Q: The target is a SPOR domain-containing protein from Brevundimonas.

Target sequence: PAREPARTAARAPAGRWAVQVGAFRDEKVANDWLTELNRRFRTQFAAAERNVQTAGDWYRSRFTGLTETGAKSACEALAERRVTCMVIGPD

Starting minibinder: MNYPGYRIVFFFSGPEQEKLADRFLKELEEKNVKDPEKFREIAKKYEREAKKQGGIFTVQAYPN

Modelled complex:
Amino acid sequence: PAREPARTAARAPAGRWAVQVGAFRDEKVANDWLTELNRRFRTQFAAAERNVQTAGDWYRSRFTGLTETGAKSACEALAERRVTCMVIGPD
Amino acid sequence: MNYPGYRIVFFFSGPEQEKLADRFLKELEEKNVKDPEKFREIAKKYEREAKKQGGIFTVQAYPN
Repeated sequence: PAREPARTAARAPAGRWAVQVGAFRDEKVANDWLTELNRRFRTQFAAAERNVQTAGDWYRSRFTGLTETGAKSACEALAERRVTCMVIGPD
Repeated sequence: MNYPGYRIVFFFSGPEQEKLADRFLKELEEKNVKDPEKFREIAKKYEREAKKQGGIFTVQAYPN
């Protein structure tokens, strides 16, 4: 018989909102930016997933899985440190 | 990018503003822009054009 420990379901979706914190021509730079911001803004992004959206020649750095309030407050915190942030709704 | 010690971060809200970002980069390369004042001047031009389109384009430089 299989002896894998029972795994709970994947984490419940926290929300369908996201924030975009930058766009870059290089995927590694886009990921590095997410890593740096996650470290510096731990409280705001603790529950978020990191995602690099690729379209055309650009790599977009996003934190996903946020609530509406979470996305808006994260962008407010980033703006206090002069980091540009765009709230992305579920559309 | 010609600015050692800085990370250049782009923002654009839609496909039209993405084209502006592409043009901005081409203009920087064509003019071999190394002067931060010239960089900012050109950036303001494209930021203004994005606003006329009803969208957003910004570019920021962050120290590494």

A: All structures and outcomes here are computed, and none has been tested experimentally.

Q: The first trial makes the binder substitutions Phe12→Trp, Glu18→Gln and Asp22→Val. Phe12, on the first strand, lies against target Ala23, Trp58 and Arg60. On the first helix, Glu18 and Asp22 touch target Trp58 and form salt bridges with target Arg60 and Arg25, respectively. What happens?

A: The combination is predicted to be strongly deleterious, with no reliable binding arrangement. Removing both acids opposite the arginines may be costly, as may the bulkier ring. The starting design remains the incumbent, the best so far.

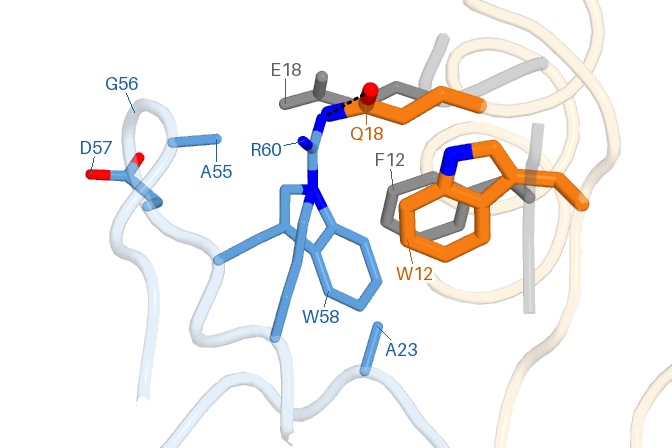
Phe12→Trp and Glu18→Gln near target Ala23, Trp58 and Arg60, with old side chains gray, new ones orange and target residues blue. Throughout, dashed lines are the polar contacts of just the one model drawn; the text counts only contacts that most of the models share.

Q: What about Gln60→Leu and Tyr62→Leu, on the binder's second strand? Gln60 hydrogen-bonds to target Thr84, while Tyr62 meets target Trp33 and hydrogen-bonds to the target backbone at Arg82.

A: This is computed to be unfavorable. Leu62 still meets Trp33, but Leu60 only grazes Arg82. Leucine side chains cannot hydrogen-bond, so the pair probably loosens the hold on that target loop.

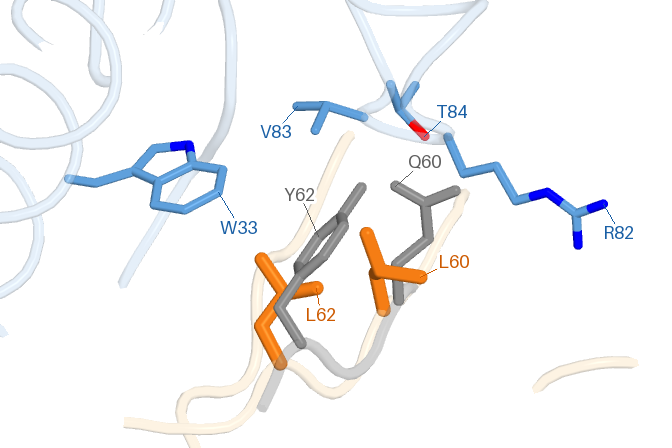
Gln60→Leu and Tyr62→Leu beside target Trp33, Arg82 and Thr84.

Q: Next come Asp22→Ala and Leu25→Trp. Binder Asp22 and Leu25 both engage target Arg25 and Trp58, the aspartate through a salt bridge and a hydrogen bond.

A: The pair is predicted to be deleterious. Ala22 scarcely reaches Trp58, and the new tryptophan touches only Arg25. A larger ring apparently does not make up for the missing charge pairing.

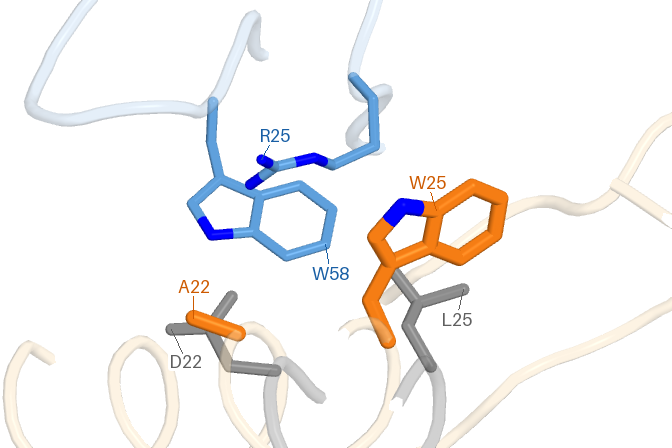
Asp22→Ala and Leu25→Trp beside target Arg25 and Trp58.

Q: How do Phe10→Pro and Phe11→Leu fare? On the binder's first strand, Phe10 makes a backbone hydrogen bond with target Ala23 and rests against both it and Trp58. Phe11 covers target Val21, Gly22, Thr84 and Met86.

A: They are computed to be unfavorable. Leu11 adds contacts with target Gln20 and Cys85, and Pro10 keeps the backbone bond and the Trp58 contact but no longer nestles against Ala23. Proline suits strands poorly, which may outweigh leucine's wider reach.

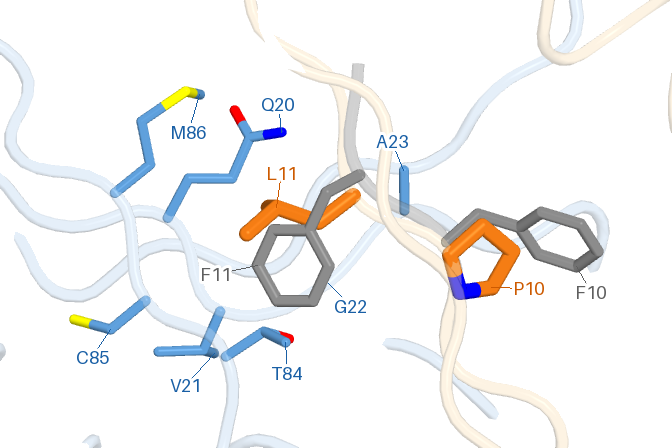
Phe10→Pro and Phe11→Leu near target Gln20, Val21, Gly22, Ala23, Thr84 and Met86.

Q: And Phe10→Ile with Phe12→Met? Both binder rings sit against target Ala23 and Trp58, and Phe12 also reaches target Arg60.

A: The prediction is strongly deleterious, and the binder's placement becomes uncertain. Both replacements are hydrophobic, so this patch may need the shape of at least one aromatic ring.

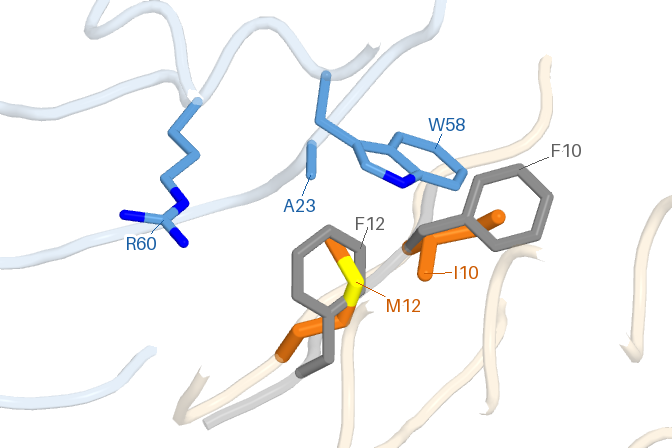
Phe10→Ile and Phe12→Met by target Ala23, Trp58 and Arg60.

Q: The sixth trial combines Arg7→Leu and Phe11→Tyr. Arg7, on the binder's first strand, lies along target Phe24 and Trp33 and pairs with target Glu36. Phe11 spans the target's Val21, Gly22, Thr84 and Met86.

A: These substitutions are computed to be unfavorable. Leu7 keeps the aromatic neighbors but forfeits the salt bridge, and Tyr11 retains only Thr84 and Met86. Either loss could be responsible.

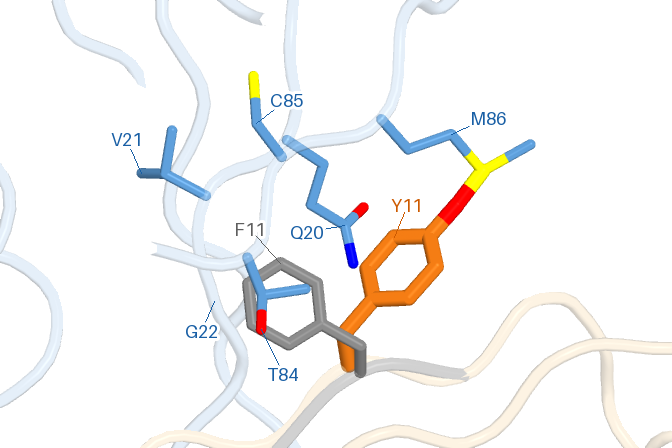
Phe11→Tyr near target Val21, Gly22, Thr84 and Met86.

Q: What of Ile8→Lys, Ala21→Val and Tyr62→Ile? Ile8, on the binder's first strand, just brushes target Phe24, and helical Ala21 sits against target Trp58. Tyr62 engages the target's Trp33 and Arg82 backbone.

A: Together they are predicted to be highly deleterious, leaving no dependable model of the complex. Valine might crowd Trp58, or lysine might disturb the binder's fold, but the effects cannot be separated.

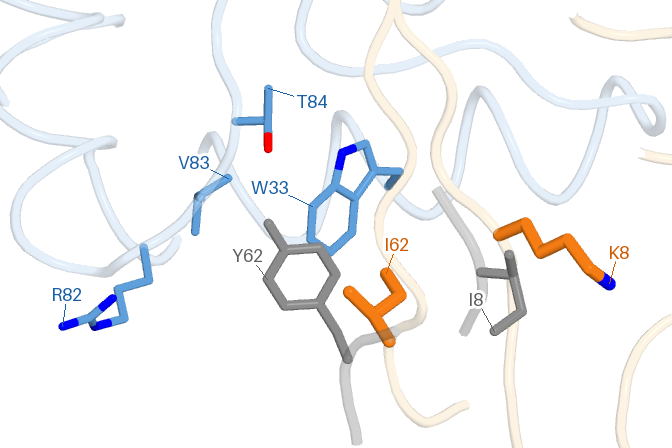
Tyr62→Ile and Ile8→Lys, with target Trp33, Arg82, Val83 and Thr84.

Q: Now take Phe12→Met with Glu18→Lys. Both original residues touch target Trp58 and Arg60, Glu18 forming the salt bridge, and Phe12 also meets target Ala23.

A: The result is computed to be unfavorable. Met12 keeps Ala23 and Trp58, Lys18 keeps Trp58, and binder Phe11 gains target Gln20. Neither new residue engages Arg60, and a positive charge facing that arginine is a plausible cause.

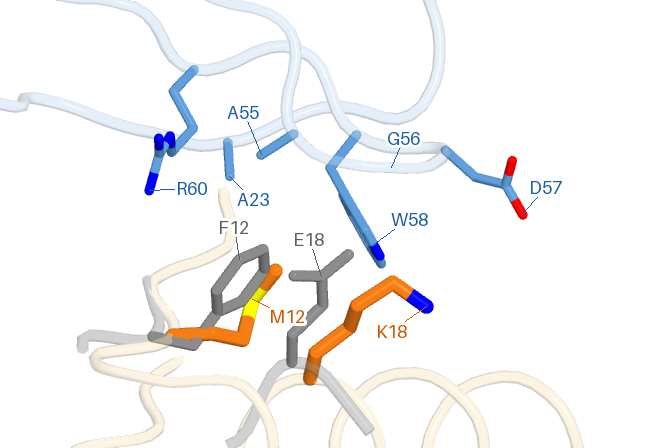
Phe12→Met and Glu18→Lys near target Ala23, Trp58 and Arg60.

Q: What do Phe10→Asp and Glu18→Asp do? Phe10 lies against target Ala23 and Trp58, and Glu18 reaches past that tryptophan to target Arg60.

A: They are predicted to be strongly deleterious, and no trustworthy pose emerges. Asp10 would put a charge on a nonpolar patch, while Asp18 may be too short for the salt bridge.

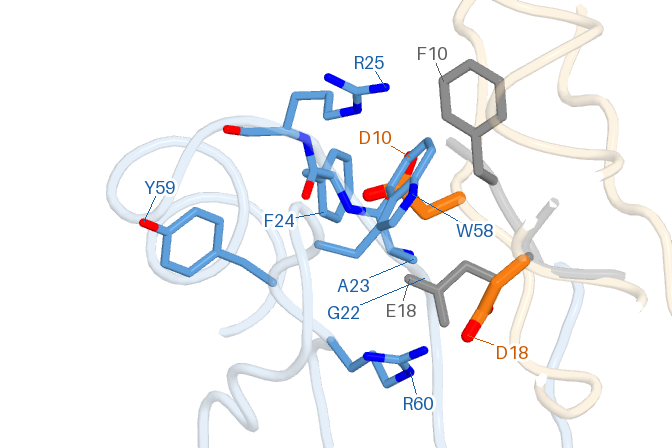
Phe10→Asp and Glu18→Asp, overlaid on the earlier design's pose, near target Ala23, Trp58 and Arg60.

Q: The tenth trial pairs Phe10→Met with Thr58→Gln. Phe10 again starts against target Ala23 and Trp58, while binder Thr58, on the second strand, only skims target Thr84.

A: The pair is computed to be very unfavorable, with the docking unresolved. Every trial replacing Phe10 has fared worse, suggesting that its ring matters, although it is never changed alone.

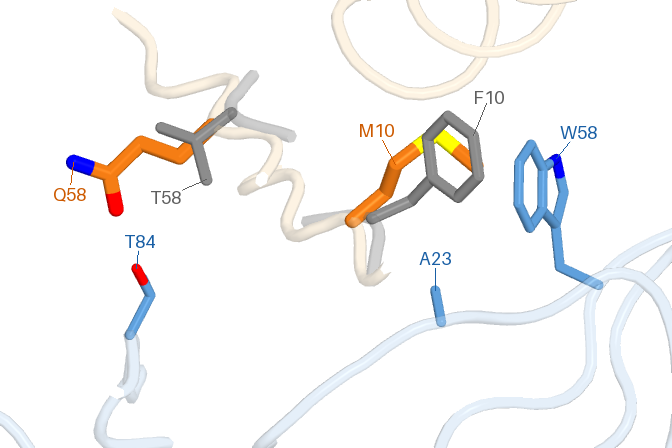
Phe10→Met and Thr58→Gln with target Ala23, Trp58 and Thr84.

Q: How about Arg7→Lys with Phe11→Tyr? Arg7 contacts target Phe24, Trp33 and Glu36, and Phe11 contacts target Val21, Gly22, Thr84 and Met86.

A: This is predicted to be deleterious, so the starting design is still the incumbent. Lys7 preserves the salt bridge and the Trp33 contact but loses Phe24. Tyr11 hydrogen-bonds to the target backbone at Val21 and Thr84 but leaves Met86. Both Tyr11 variants give up some of phenylalanine's contacts, so tyrosine may fit poorly, though both also lack Arg7.

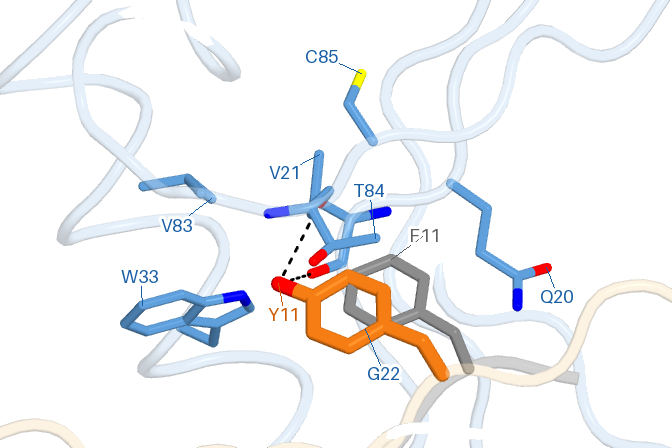
Phe11→Tyr beside target Val21, Gly22 and Thr84.

Q: Next are Leu25→Glu and Tyr62→Phe. Leu25, on the binder's first helix, leans on target Arg25 and Trp58. Tyr62 touches target Trp33 and hydrogen-bonds to the target's Arg82 backbone.

A: The pair is predicted to be beneficial and becomes the incumbent. Glu25 keeps both neighbors and adds a salt bridge to Arg25. Phe62 contacts target Trp33 and Val83, while binder Gln60 now bonds to the Arg82 backbone. The added charge pairing may help, and glutamine appears to cover for the missing hydroxyl.

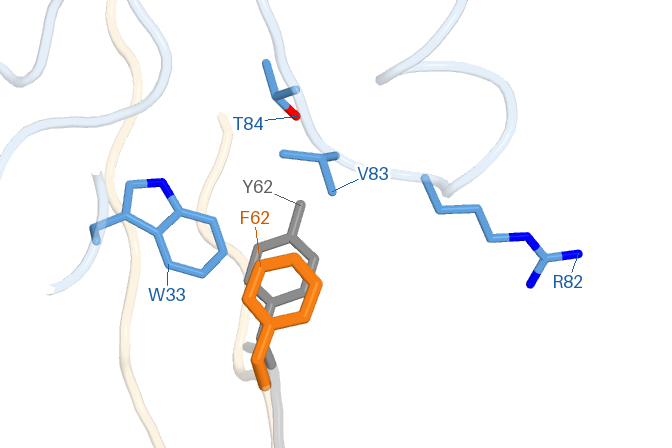
Tyr62→Phe near target Trp33, Arg82 and Val83.

Q: On that background, what about Met1→Gln, at the binder's N-terminus, and Glu37→Lys, in its second helix? Neither original residue has a consistent target contact.

A: They are computed to be favorable, and both carry forward. Gln1 touches target Arg25, and binder Glu18 gains a hydrogen bond to target Trp58, while Lys37 stays off the interface. These small adjustments may contribute, but they do not show which substitution matters.

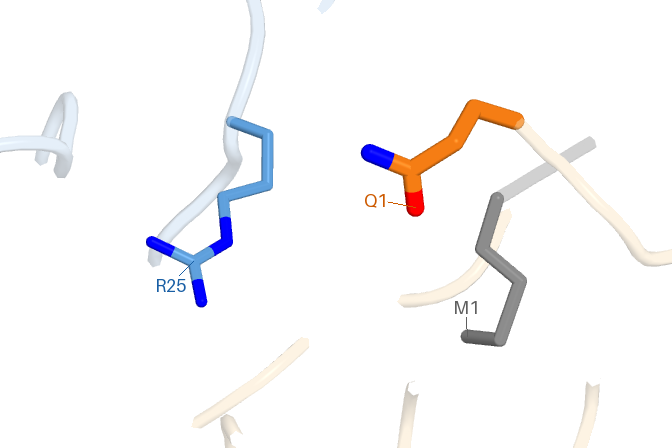
Met1→Gln near target Arg25, with the old binder overlaid on the new pose.

Q: And Pro4→Ala, in a binder loop, with Glu29→Lys, in its first helix? These also start without lasting target contacts.

A: They are predicted to be strongly deleterious. Neither new residue engages the target, yet binder Arg7 loses target Val29 and binder Phe62 loses target Val83. The contacts do not explain so large a decline, though the rigid proline may help position the first strand.

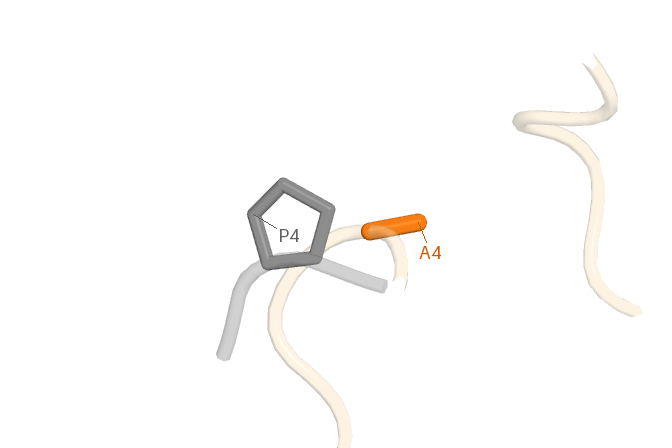
Pro4→Ala, with no target residue near enough to be drawn.

Q: What follows from Phe11→Ala, Asp22→Gln and Phe62→Leu? In the incumbent, Phe11 touches target Gln20, Thr84 and Met86, Asp22 pairs with target Arg25, and Phe62 meets target Trp33 and Val83.

A: The set is computed to be highly unfavorable, with no well-defined binding mode. Shrinking two side chains while removing a charge probably weakens several parts of the modelled interface at once.

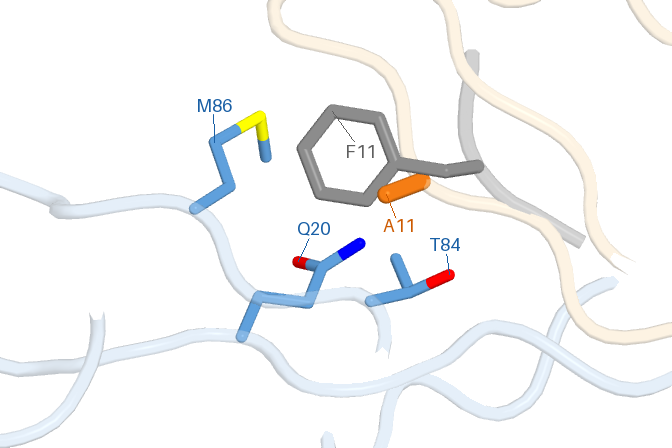
Phe11→Ala beside target Gln20, Thr84 and Met86.

Q: Consider Phe11→Glu, Phe12→Met and Phe62→Ile. Again, Phe11 touches target Gln20, Thr84 and Met86 and Phe62 touches target Trp33 and Val83, while Phe12 now rests on target Ala23 and Trp58.

A: This is predicted to be beneficial and replaces the incumbent. Glu11 keeps the ring's neighbors, adds target Gly22 and hydrogen-bonds to Gln20. Met12 retains only Trp58, and Ile62 only Trp33. Binder Thr58 gains a hydrogen bond to target Thr84, while binder Val9 loses target Trp33, Glu18 loses its hydrogen bond to Trp58, and Glu25 lies less closely along Arg25. The new hydrogen bonds may outweigh these losses. Met12 and Ile62 both appear in earlier unfavorable combinations, so their value may depend on context.

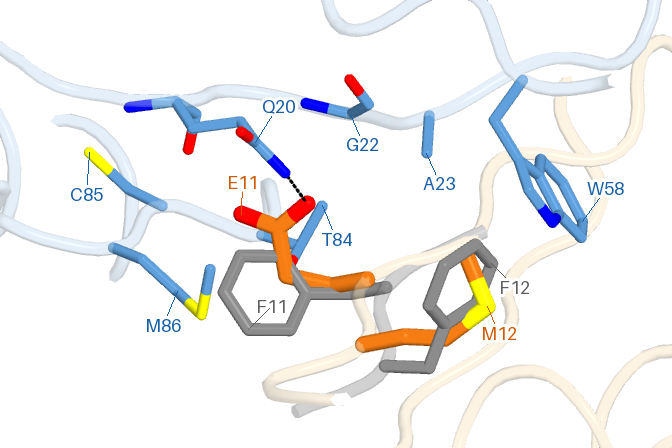
Phe11→Glu and Phe12→Met near target Gln20, Gly22, Trp58, Thr84 and Met86.

Q: What about Val9→Tyr with Ala21→Val? Val9, on the binder's first strand, touches target Phe24, and Ala21 sits against target Trp58.

A: The pair is computed to be strongly unfavorable, and the binder has no convincing placement. Both substitutions add bulk where space may be tight. Both trials containing Val21 in the binder end this way, though neither isolates it.

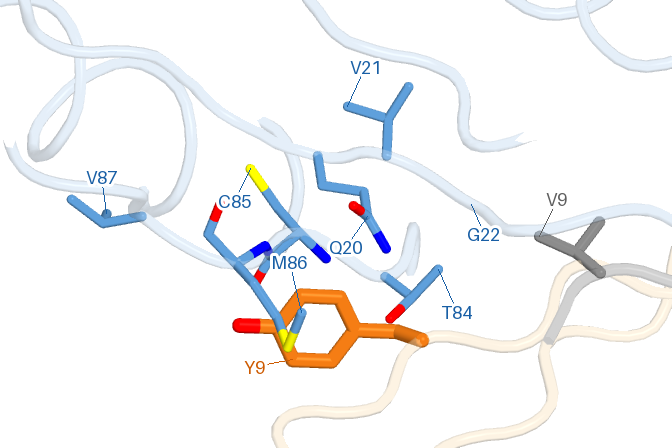
Val9→Tyr, overlaid on the earlier design's pose, with target Gln20, Val21, Gly22, Thr84 and Met86.

Q: Which design is best overall?

A: The one from the sixteenth trial, carrying Met1→Gln, Phe11→Glu, Phe12→Met, Leu25→Glu, Glu37→Lys and Tyr62→Ile. It is predicted to be far more favorable than the start, with a confidently modelled interface.

Final sequence: QNYPGYRIVFEMSGPEQEKLADRFEKELEEKNVKDPKKFREIAKKYEREAKKQGGIFTVQAIPN

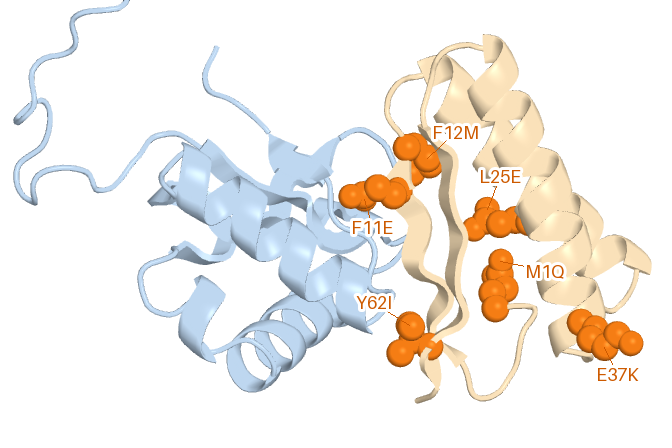
The final complex, with the target pale blue, the binder pale orange and side chains that differ from the start as orange spheres.

Q: What does this target want from a binder?

A: The predictions favor a strand that makes a backbone hydrogen bond with target Ala23, with binder Phe10 against target Trp58. Around that tryptophan, they favor a hydrophobic residue at binder position 12 and a small alanine at 21. They also favor complementary charges: binder Glu18 opposite target Arg60, binder Asp22 and Glu25 opposite target Arg25, and binder Arg7 lying along target Trp33 to reach Glu36.

Elsewhere, the favored pattern has binder Glu11, Thr58 and Gln60 hydrogen-bonding to target Gln20, Thr84 and the Arg82 loop. Nonpolar contacts complete it, with binder Val9 on target Phe24, binder Ile56 on target Met86, and isoleucine or phenylalanine at binder position 62 on target Trp33.

The predictions discourage replacing binder Phe10 or Arg7, removing the acids at 18 and 22, enlarging 9 and 21, and placing tyrosine or alanine at 11. Even changing Pro4 and Glu29, away from the interface, is computed to be costly. Because every trial combines substitutions, each single-position preference remains an inference.